# Substitutions in an antibody Fv against a cold-shock protein

The target is a cold-shock DNA-binding protein from Acetobacteraceae: MPTGTVVWYQAHKGYGFIRPDDGGPDVMVHASVVEAAGRRELKKGEEITYEATQLPKKPAPIVTRIAPG

The starting Fv, with each chain numbered sequentially: VH: QVQLVQSGAEVKKPGSSVKVSCKASGGNFAYSHFSWVRQAPGQGLEWMGWILFGYGITNYAQKFQGRVIITADESSNTAYMELNSLKSEDTAVYYCAKDEYDPESIKTGEDDPDMDIWGQGTMVTVSS VL: DIVLTQTPLSLPVSLGDQASISCRSSQSLVHSDGTNLLHWYLQKPGQSPKLLIYKASDRASGVPDRFSGSGSGTDFTLKISRVEAEDLGVYFCSQDIRYNSITFGAGTKLELK

Predicted structure:
């Protein structure tokens, strides 16, 4: 599973971004995925293990799952 | 400059459905929340839900869960709100509203105001 | 749901008066970065709501400095230092501390005596 570092996450906006450790574009993470992992938020600089996919015609890949901490 | 233009007034019978459109122009909307807010005559504002426009992710107020469907069509820059099983209590002006998008805010995570830009409203009247 | 209670519901004024409107939240509106996610809207008769104040105290673009917002946590106030005719209408507070639950106060109607 890929790993990356949280660039920022704002729970009241309902999304944020993770920077992949192996390079590539920043990946968008939505609050629904964060909450499904039992979390209320992500912290800037936190290391995250995740799965992601590139949706057609979207500006960034989207996280589909976050592994438990 | 961002503008939101909504579809015209509708008169509906109880038990039917309505679908209101909200066409956005003048910006990039991929990371914008488009909210739907209604106001019954002489009453206050009631948030119905939002869609994260470029990703199709939705959240609905509990009161409307199961009756409201919010969608987005990126090819036409248009958000839609469909309200099913209409009742006379659903007679209201329906507004779309979005946060103001700022590309620098995305890079830095700066917090832009929610519901800064509003459409003109769409009157939906439910009567027999 | 977070309940926002506005007082008063009706505020009769004369032009030139100072006006003060309260919004009390059932839960804290302080975000983890220390900001208060409480916003104020003005709806003039026949118009869409317009954002007036965001994050408790920041004026939206084009809003005169006679409008000021204050408060934190659960207690918030909107003040108008000198009411003008264009300020008449209904004022709503709103909160968005959670991405999936936005609520409004019932509104305060600012009207001439």
């Amino acid at each position: 599973m890929p790993t990356g570092t949280v660039v920022w996450y704002q729970a009241h906006k309902g999304y944020g971004f993770i920077r992949p450790d192996d390079g590539g574009p920043d990946v968008m993470v939505h609050a629904s995925v964060v909450e499904a992992a039992g979390r209320r938020e992500l912290k800037k600089g936190e290391e995250i293990t995740y799965e992601a996919t590139q949706l057609p015609k979207k500006p960034a890949p989207i996280v589909t799952r976050i592994a438990p901490g | 400059q961002v503008q939101l233009v909504q579809s015209g007034a509708e008169v509906k019978k109880p038990g039917s459905s309505v679908k209101v459109s909200c066409k956005a122009s003048g910006g990039n909307f991929a990371y914008s929340h488009f909210s739907w807010v209604r106001q019954a005559p002489g009453q206050g504002l009631e948030w119905m839900g939002w869609i994260l426009f470029g990703y199709g992710i939705t959240n609905y107020a509990q009161k409307f869960q199961g009756r409201v469907i919010i969608t987005a069509d990126e090819s036409s820059n248009t958000a839609y709100m469909e309200l099913n099983s209409l009742k006379s209590e659903d007679t209201a002006v329906y507004y779309c509203a979005k946060d103001e998008y700022d590309p620098e805010s995305i890079k830095t995570g700066e917090d832009d105001p929610d519901m800064d830009i509003w459409g003109q409203g769409t009157m939906v009247t439910v009567s027999s | 749901d977070i309940v926002l209670t506005q007082t008063p519901l009706s505020l009769p004024v004369s032009l030139g008066d100072q006006a003060s409107i309260s919004c009390r939240s059932s839960q804290s509106l302080v975000h983890s970065d220390g900001t208060n996610l409480l916003h104020w809207y003005l709806q003039k008769p026949g118009q869409s709501p317009k954002l007036l104040i965001y994050k408790a105290s920041d004026r939206a673009s084009g809003v005169p400095d006679r409008f000021s917002g204050s408060g934190s946590g659960t207690d918030f106030t909107l003040k108008i230092s000198r009411v003008e005719a264009e300020d008449l209408g209904v004022y709503f507070c709103s909160q968005d501390i959670r991405y999936n639950s936005i609520t409004f106060g019932a509104g305060t109607k600012l009207e001439l005596k």

All structures and binding changes described here come from computation, and none has been observed experimentally.

1. What does light L37Y, in CDR-L1, do to the starting design? Result: predicted binding is stronger. Leucine only packs against H12 in a target loop, whereas tyrosine both packs against it and forms a hydrogen bond, a pairing that plausibly suits a polar ring like histidine. Nearby, light H31 trades its packing on target H12 for a hydrogen bond to target E41, and light Y99 gains a backbone hydrogen bond with target A11. This variant becomes the template, the design on which further substitutions are made and against which they are judged.

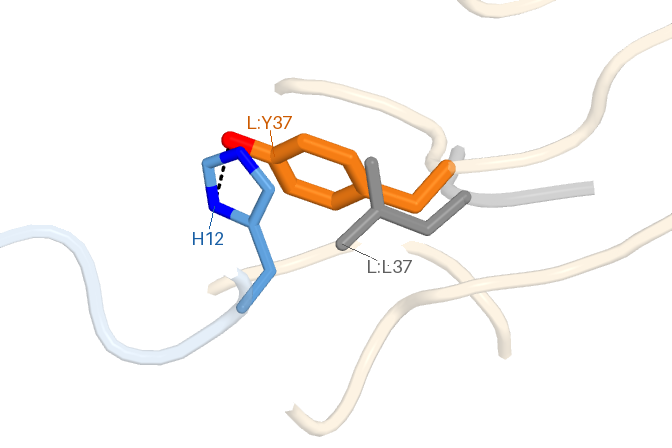
Light L37Y beside target H12, with the old side chain in gray, the new one in orange and the target in blue. The close-ups each come from a single predicted structure, whose polar contacts are dashed; only those that persist from model to model count as bonds in the text.

2. How does heavy L52N, in CDR-H2, fare? Result: it comes out far behind in the prediction. Leucine rests against Y15 on a target strand, while asparagine leaves that ring and only grazes target M28. Heavy Y31 also loses its packing and backbone hydrogen bond to Y15, and new contacts from heavy D111 and light Y99 do not compensate. Leucine's particular shape probably helps seat Y15 against the neighboring binder residues, so the template keeps it.

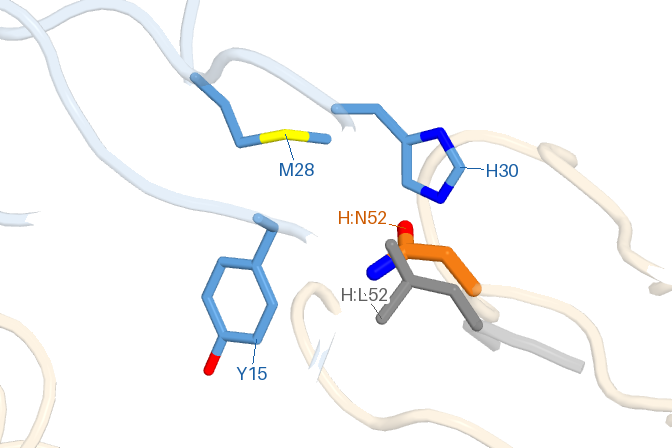
Heavy L52N with target Y15, M28 and H30.

3. What about proline at the same position, heavy L52P? Result: the predicted effect is strongly negative. Proline makes no lasting contact with the target. Heavy Y31 again loses its hold on target Y15, and heavy Y55 comes off target P59. A nonpolar side chain alone is apparently not enough, and proline may also constrain the loop's backbone. The substitution is dropped.

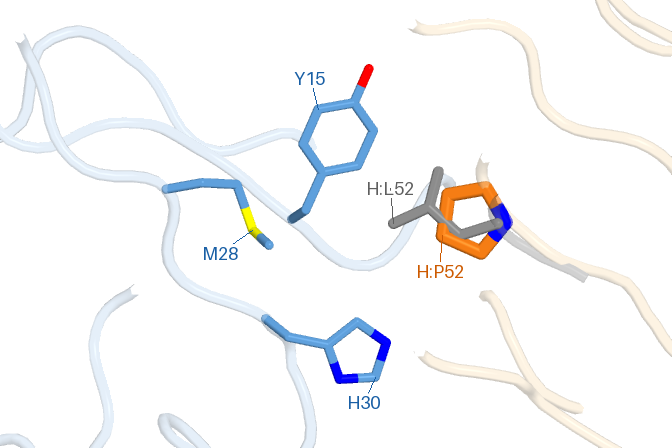
Heavy L52P with target Y15, M28 and H30.

4. What follows from light S32W, in CDR-L1? Result: predicted binding is much weaker. Serine just brushes target E41 and K43. Tryptophan packs against E41, but elsewhere heavy Y31 stops packing on target Y15. A bulky ring may be a poor partner for this charged edge and could shift how the Fv sits, though the contacts do not establish that. Serine stays.

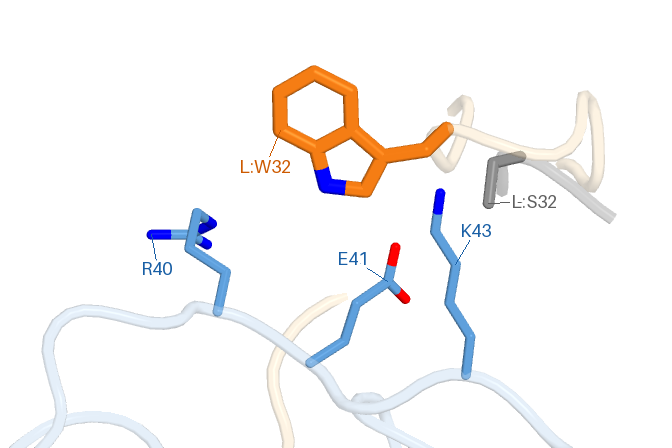
Light S32W with target R40, E41 and K43.

5. How do heavy Y31N/L52F and light S32Y perform together? Result: the variant falls far behind the template in the prediction. In CDR-H1, heavy Y31 packs against target Y15, F17 and P59 and hydrogen-bonds to Y15 through its backbone; asparagine keeps none of this. Heavy F52 still packs on Y15, and light Y32 leans on target E41. Some contacts appear elsewhere, but the hydrogen bonds from light H31 to target E41 and from light Y37 to target H12 disappear. Losing the heavy Y31 ring is a plausible cost, yet the other two positions have already proved sensitive, so no single substitution can be blamed. None is kept.

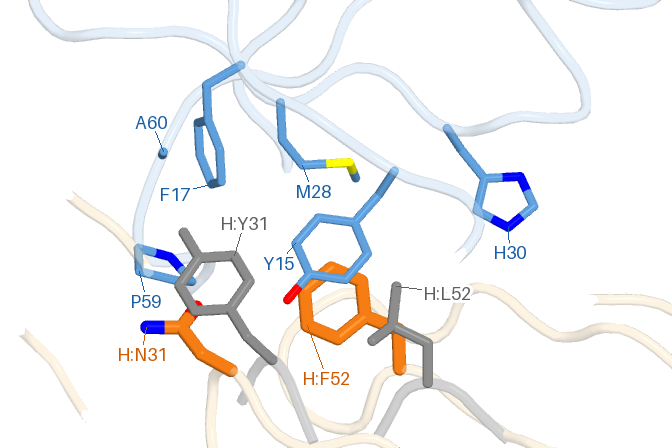
Heavy Y31N/L52F with target Y15, F17, M28, H30, P59 and A60.

6. What happens when heavy Y55F removes a hydroxyl from CDR-H2? Result: the predicted effect is positive. Tyrosine packs against target M28, K58, P59 and I62 and hydrogen-bonds to the backbone of A60. Phenylalanine gives up that bond and the K58 contact, and packs against M28, P59, A60 and I62. Heavy G54 and E74 also lose their polar links to target K58, and heavy Y31 its packing on target Y15. Since the variant gains despite these losses, this largely nonpolar patch seems to prefer a plain ring. Heavy F55 joins the template.

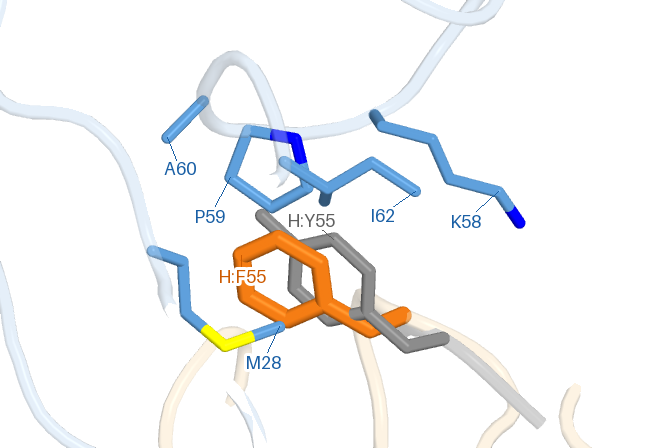
Heavy Y55F with target M28, K58, P59, A60 and I62.

7. Does heavy D112T, in CDR-H3, make a difference? Result: it comes out ahead in the prediction. Aspartate has no persistent target contact, and threonine only grazes target K13, so the contacts do not explain the gain. Removing a charge from this very acidic loop might help it settle. The substitution is carried forward.

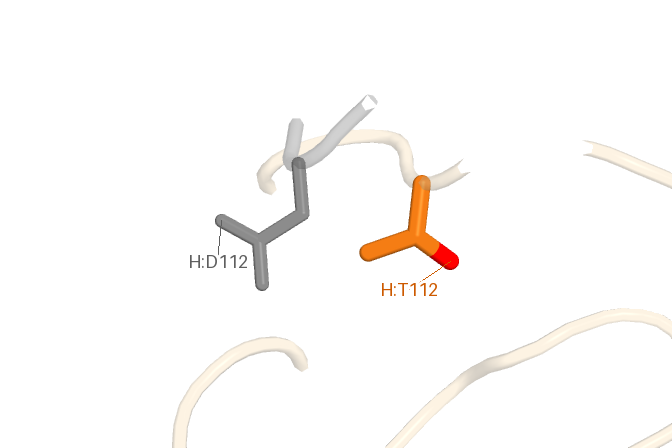
Heavy D112T, with no target residue close enough to be drawn.

8. What is the effect of light Y99F, in CDR-L3? Result: predicted binding is about the same. Tyrosine packs against target K13, G14, H30 and the helix residues A31 and E35, and hydrogen-bonds to E35. Phenylalanine loses that bond and the H30 contact, retains the other packing and adds a backbone hydrogen bond with target A11. The hydroxyl therefore appears dispensable, but with nothing gained, the template keeps tyrosine.

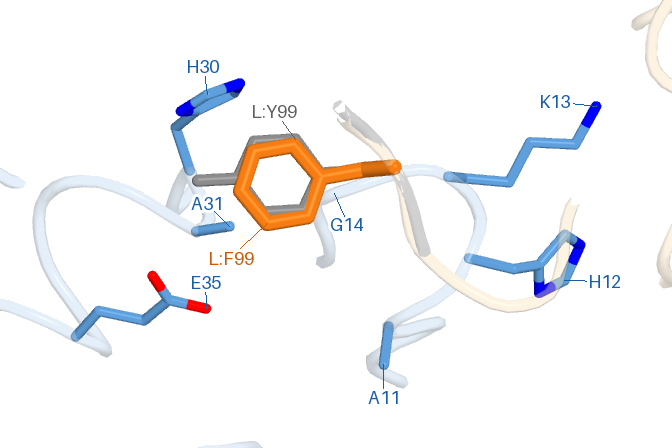
Light Y99F with target A11, H12, K13, G14, H30, A31 and E35.

9. How does light I97L, also in CDR-L3, compare? Result: the predicted effect is neutral. Both isomers make only glancing contact with target A11 and H12, which may be why their branching matters little. A new hydrogen bond from light S32 to target E41 brings no evident benefit, and isoleucine remains.

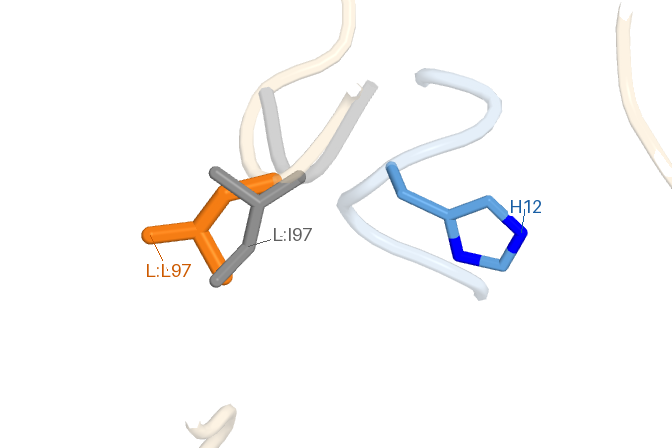
Light I97L beside target H12.

10. What comes of shortening a CDR-H3 side chain with heavy I106V? Result: the variant is roughly level with the template in the prediction. Isoleucine packs against the target's aromatic W8, Y15 and F17, while valine reaches only F17. Both form a backbone hydrogen bond to W8, suggesting that this bond and the F17 contact suffice here. The template is unchanged.

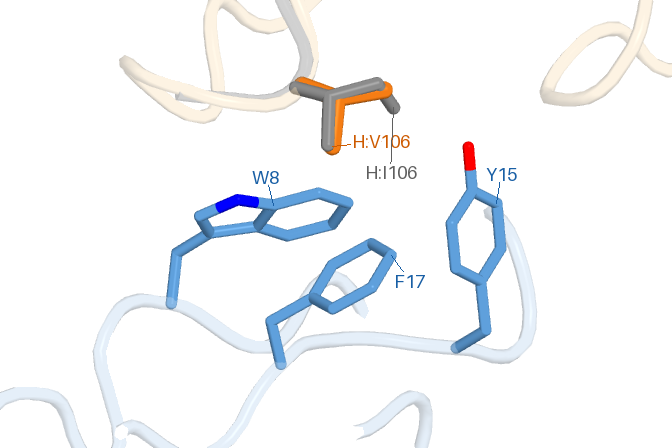
Heavy I106V with target W8, Y15 and F17.

11. What does adding a charge to CDR-H1 with heavy A30D do? Result: predicted binding hardly changes. Alanine and aspartate both pack against P59 in a target loop. The carboxylate finds no partner and may simply face solvent. Alanine is retained.

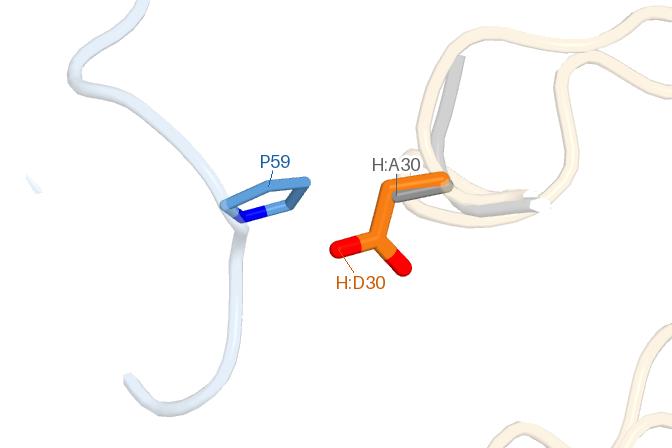
Heavy A30D beside target P59.

12. Where does light Y99S leave the design? Result: far behind in the prediction. Serine still touches target K13 but loses the packing on G14, H30, A31 and E35, along with the hydrogen bond to E35. A bond gained between light S32 and target E41 does not make up for this. Because phenylalanine is tolerated, the ring's broad contact is the likely requirement. Tyrosine stays.

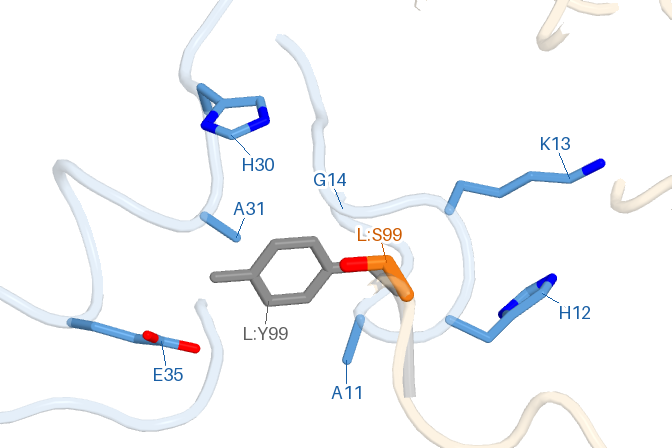
Light Y99S with target A11, H12, K13, G14, H30, A31 and E35.

13. How does the larger ring of heavy Y31W fare? Result: predicted binding is weaker. Like tyrosine, tryptophan packs against target F17 and P59 and makes the backbone hydrogen bond to Y15. The only contact lost lies across the interface, between light H31 and target E41, so the local contacts do not account for the decline. The indole may fit less comfortably, and it is not adopted.

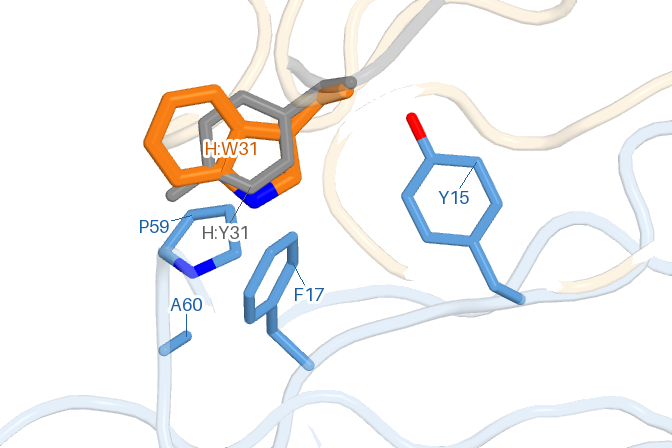
Heavy Y31W with target Y15, F17, P59 and A60.

14. What do heavy Y101R, in CDR-H3, and light D96N/R98K, in CDR-L3, do in combination? Result: the predicted effect is positive. Arginine preserves tyrosine's packing on target W8 and its hydrogen bond to Q10, but loses the packing on K13 and Y15 and brings a like charge near K13. Before and after substitution, light position 96 only skims target H12, and position 98 skims A11 and H12. Light Y99 gains a backbone hydrogen bond with target A11, while heavy D111 stops packing on target Q10. Arginine can lie favorably against a tryptophan ring, but the contacts offer no clear explanation and no substitution can be credited alone. All three enter the template.

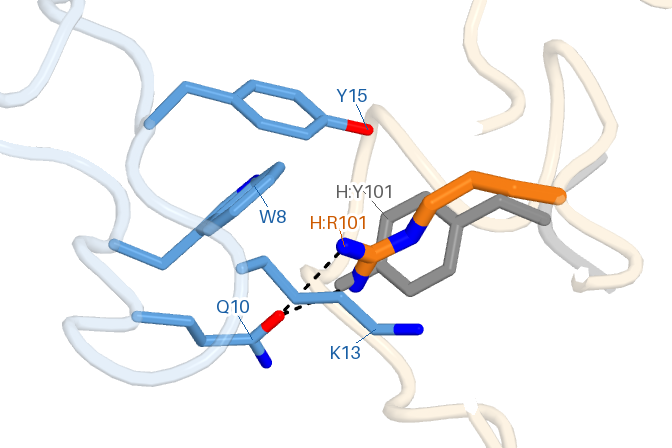
Heavy Y101R with target W8, Q10, K13 and Y15.

15. What happens with heavy L52K? Result: the prediction is for much weaker binding. Lysine still packs against target Y15, yet heavy Y31 loses its backbone hydrogen bond to that residue. Heavy H33 also loses its bond to the backbone of target K13, and heavy W50 its packing on K13. Together with the earlier variants, this suggests that touching Y15 is insufficient, and that leucine's branched, uncharged shape supports the surrounding contacts. Leucine is kept.

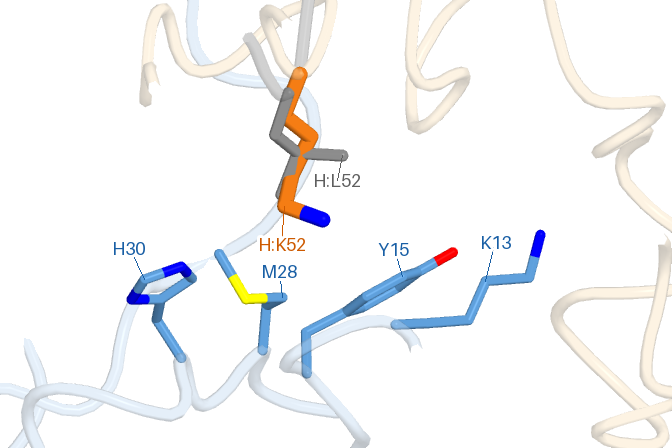
Heavy L52K with target K13, Y15, M28 and H30.

The best design overall is variant 14, carrying heavy Y55F/Y101R/D112T and light L37Y/D96N/R98K. Its predicted binding is much stronger than that of the starting Fv, and its interface is modelled with confidence.

Its sequence is: VH: QVQLVQSGAEVKKPGSSVKVSCKASGGNFAYSHFSWVRQAPGQGLEWMGWILFGFGITNYAQKFQGRVIITADESSNTAYMELNSLKSEDTAVYYCAKDERDPESIKTGEDTPDMDIWGQGTMVTVSS VL: DIVLTQTPLSLPVSLGDQASISCRSSQSLVHSDGTNYLHWYLQKPGQSPKLLIYKASDRASGVPDRFSGSGSGTDFTLKISRVEAEDLGVYFCSQNIKYNSITFGAGTKLELK

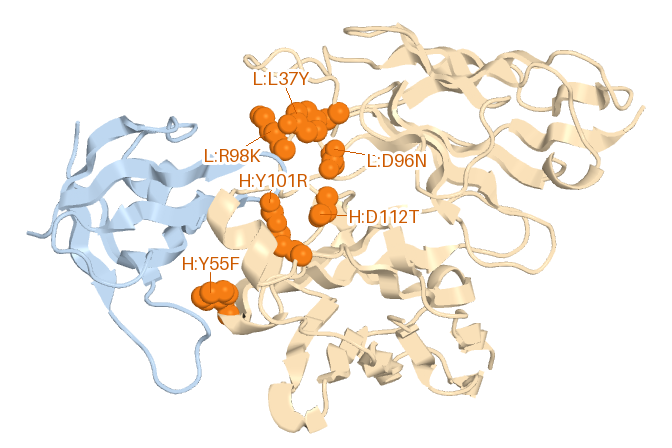
The final complex, with the target in pale blue, the binder in pale orange and the side chains that differ from the start as orange spheres.

What does this target want from a binder? Along its aromatic and nonpolar face, the predictions favor closely fitted side chains: leucine at heavy 52 against target Y15, tyrosine at heavy 31 against target F17 and P59, and phenylalanine at heavy 55 against target M28, P59, A60 and I62. Isoleucine or valine serves at heavy 106. Light 99 needs a ring, with or without a hydroxyl, reaching from target G14 to the helix.

At the target's H12–K13 loop, the predictions favor polar partners, notably tyrosine at light 37 for H12. In the final model, target K13 forms salt bridges with heavy D99 and D114 and hydrogen bonds with heavy H33 and T112, although only position 112 among these four was varied. Heavy 30 and light 97 tolerate the substitutions tried. The predictions argue against replacing heavy L52, enlarging heavy Y31, putting a bulky ring at light 32 or removing the ring from light 99.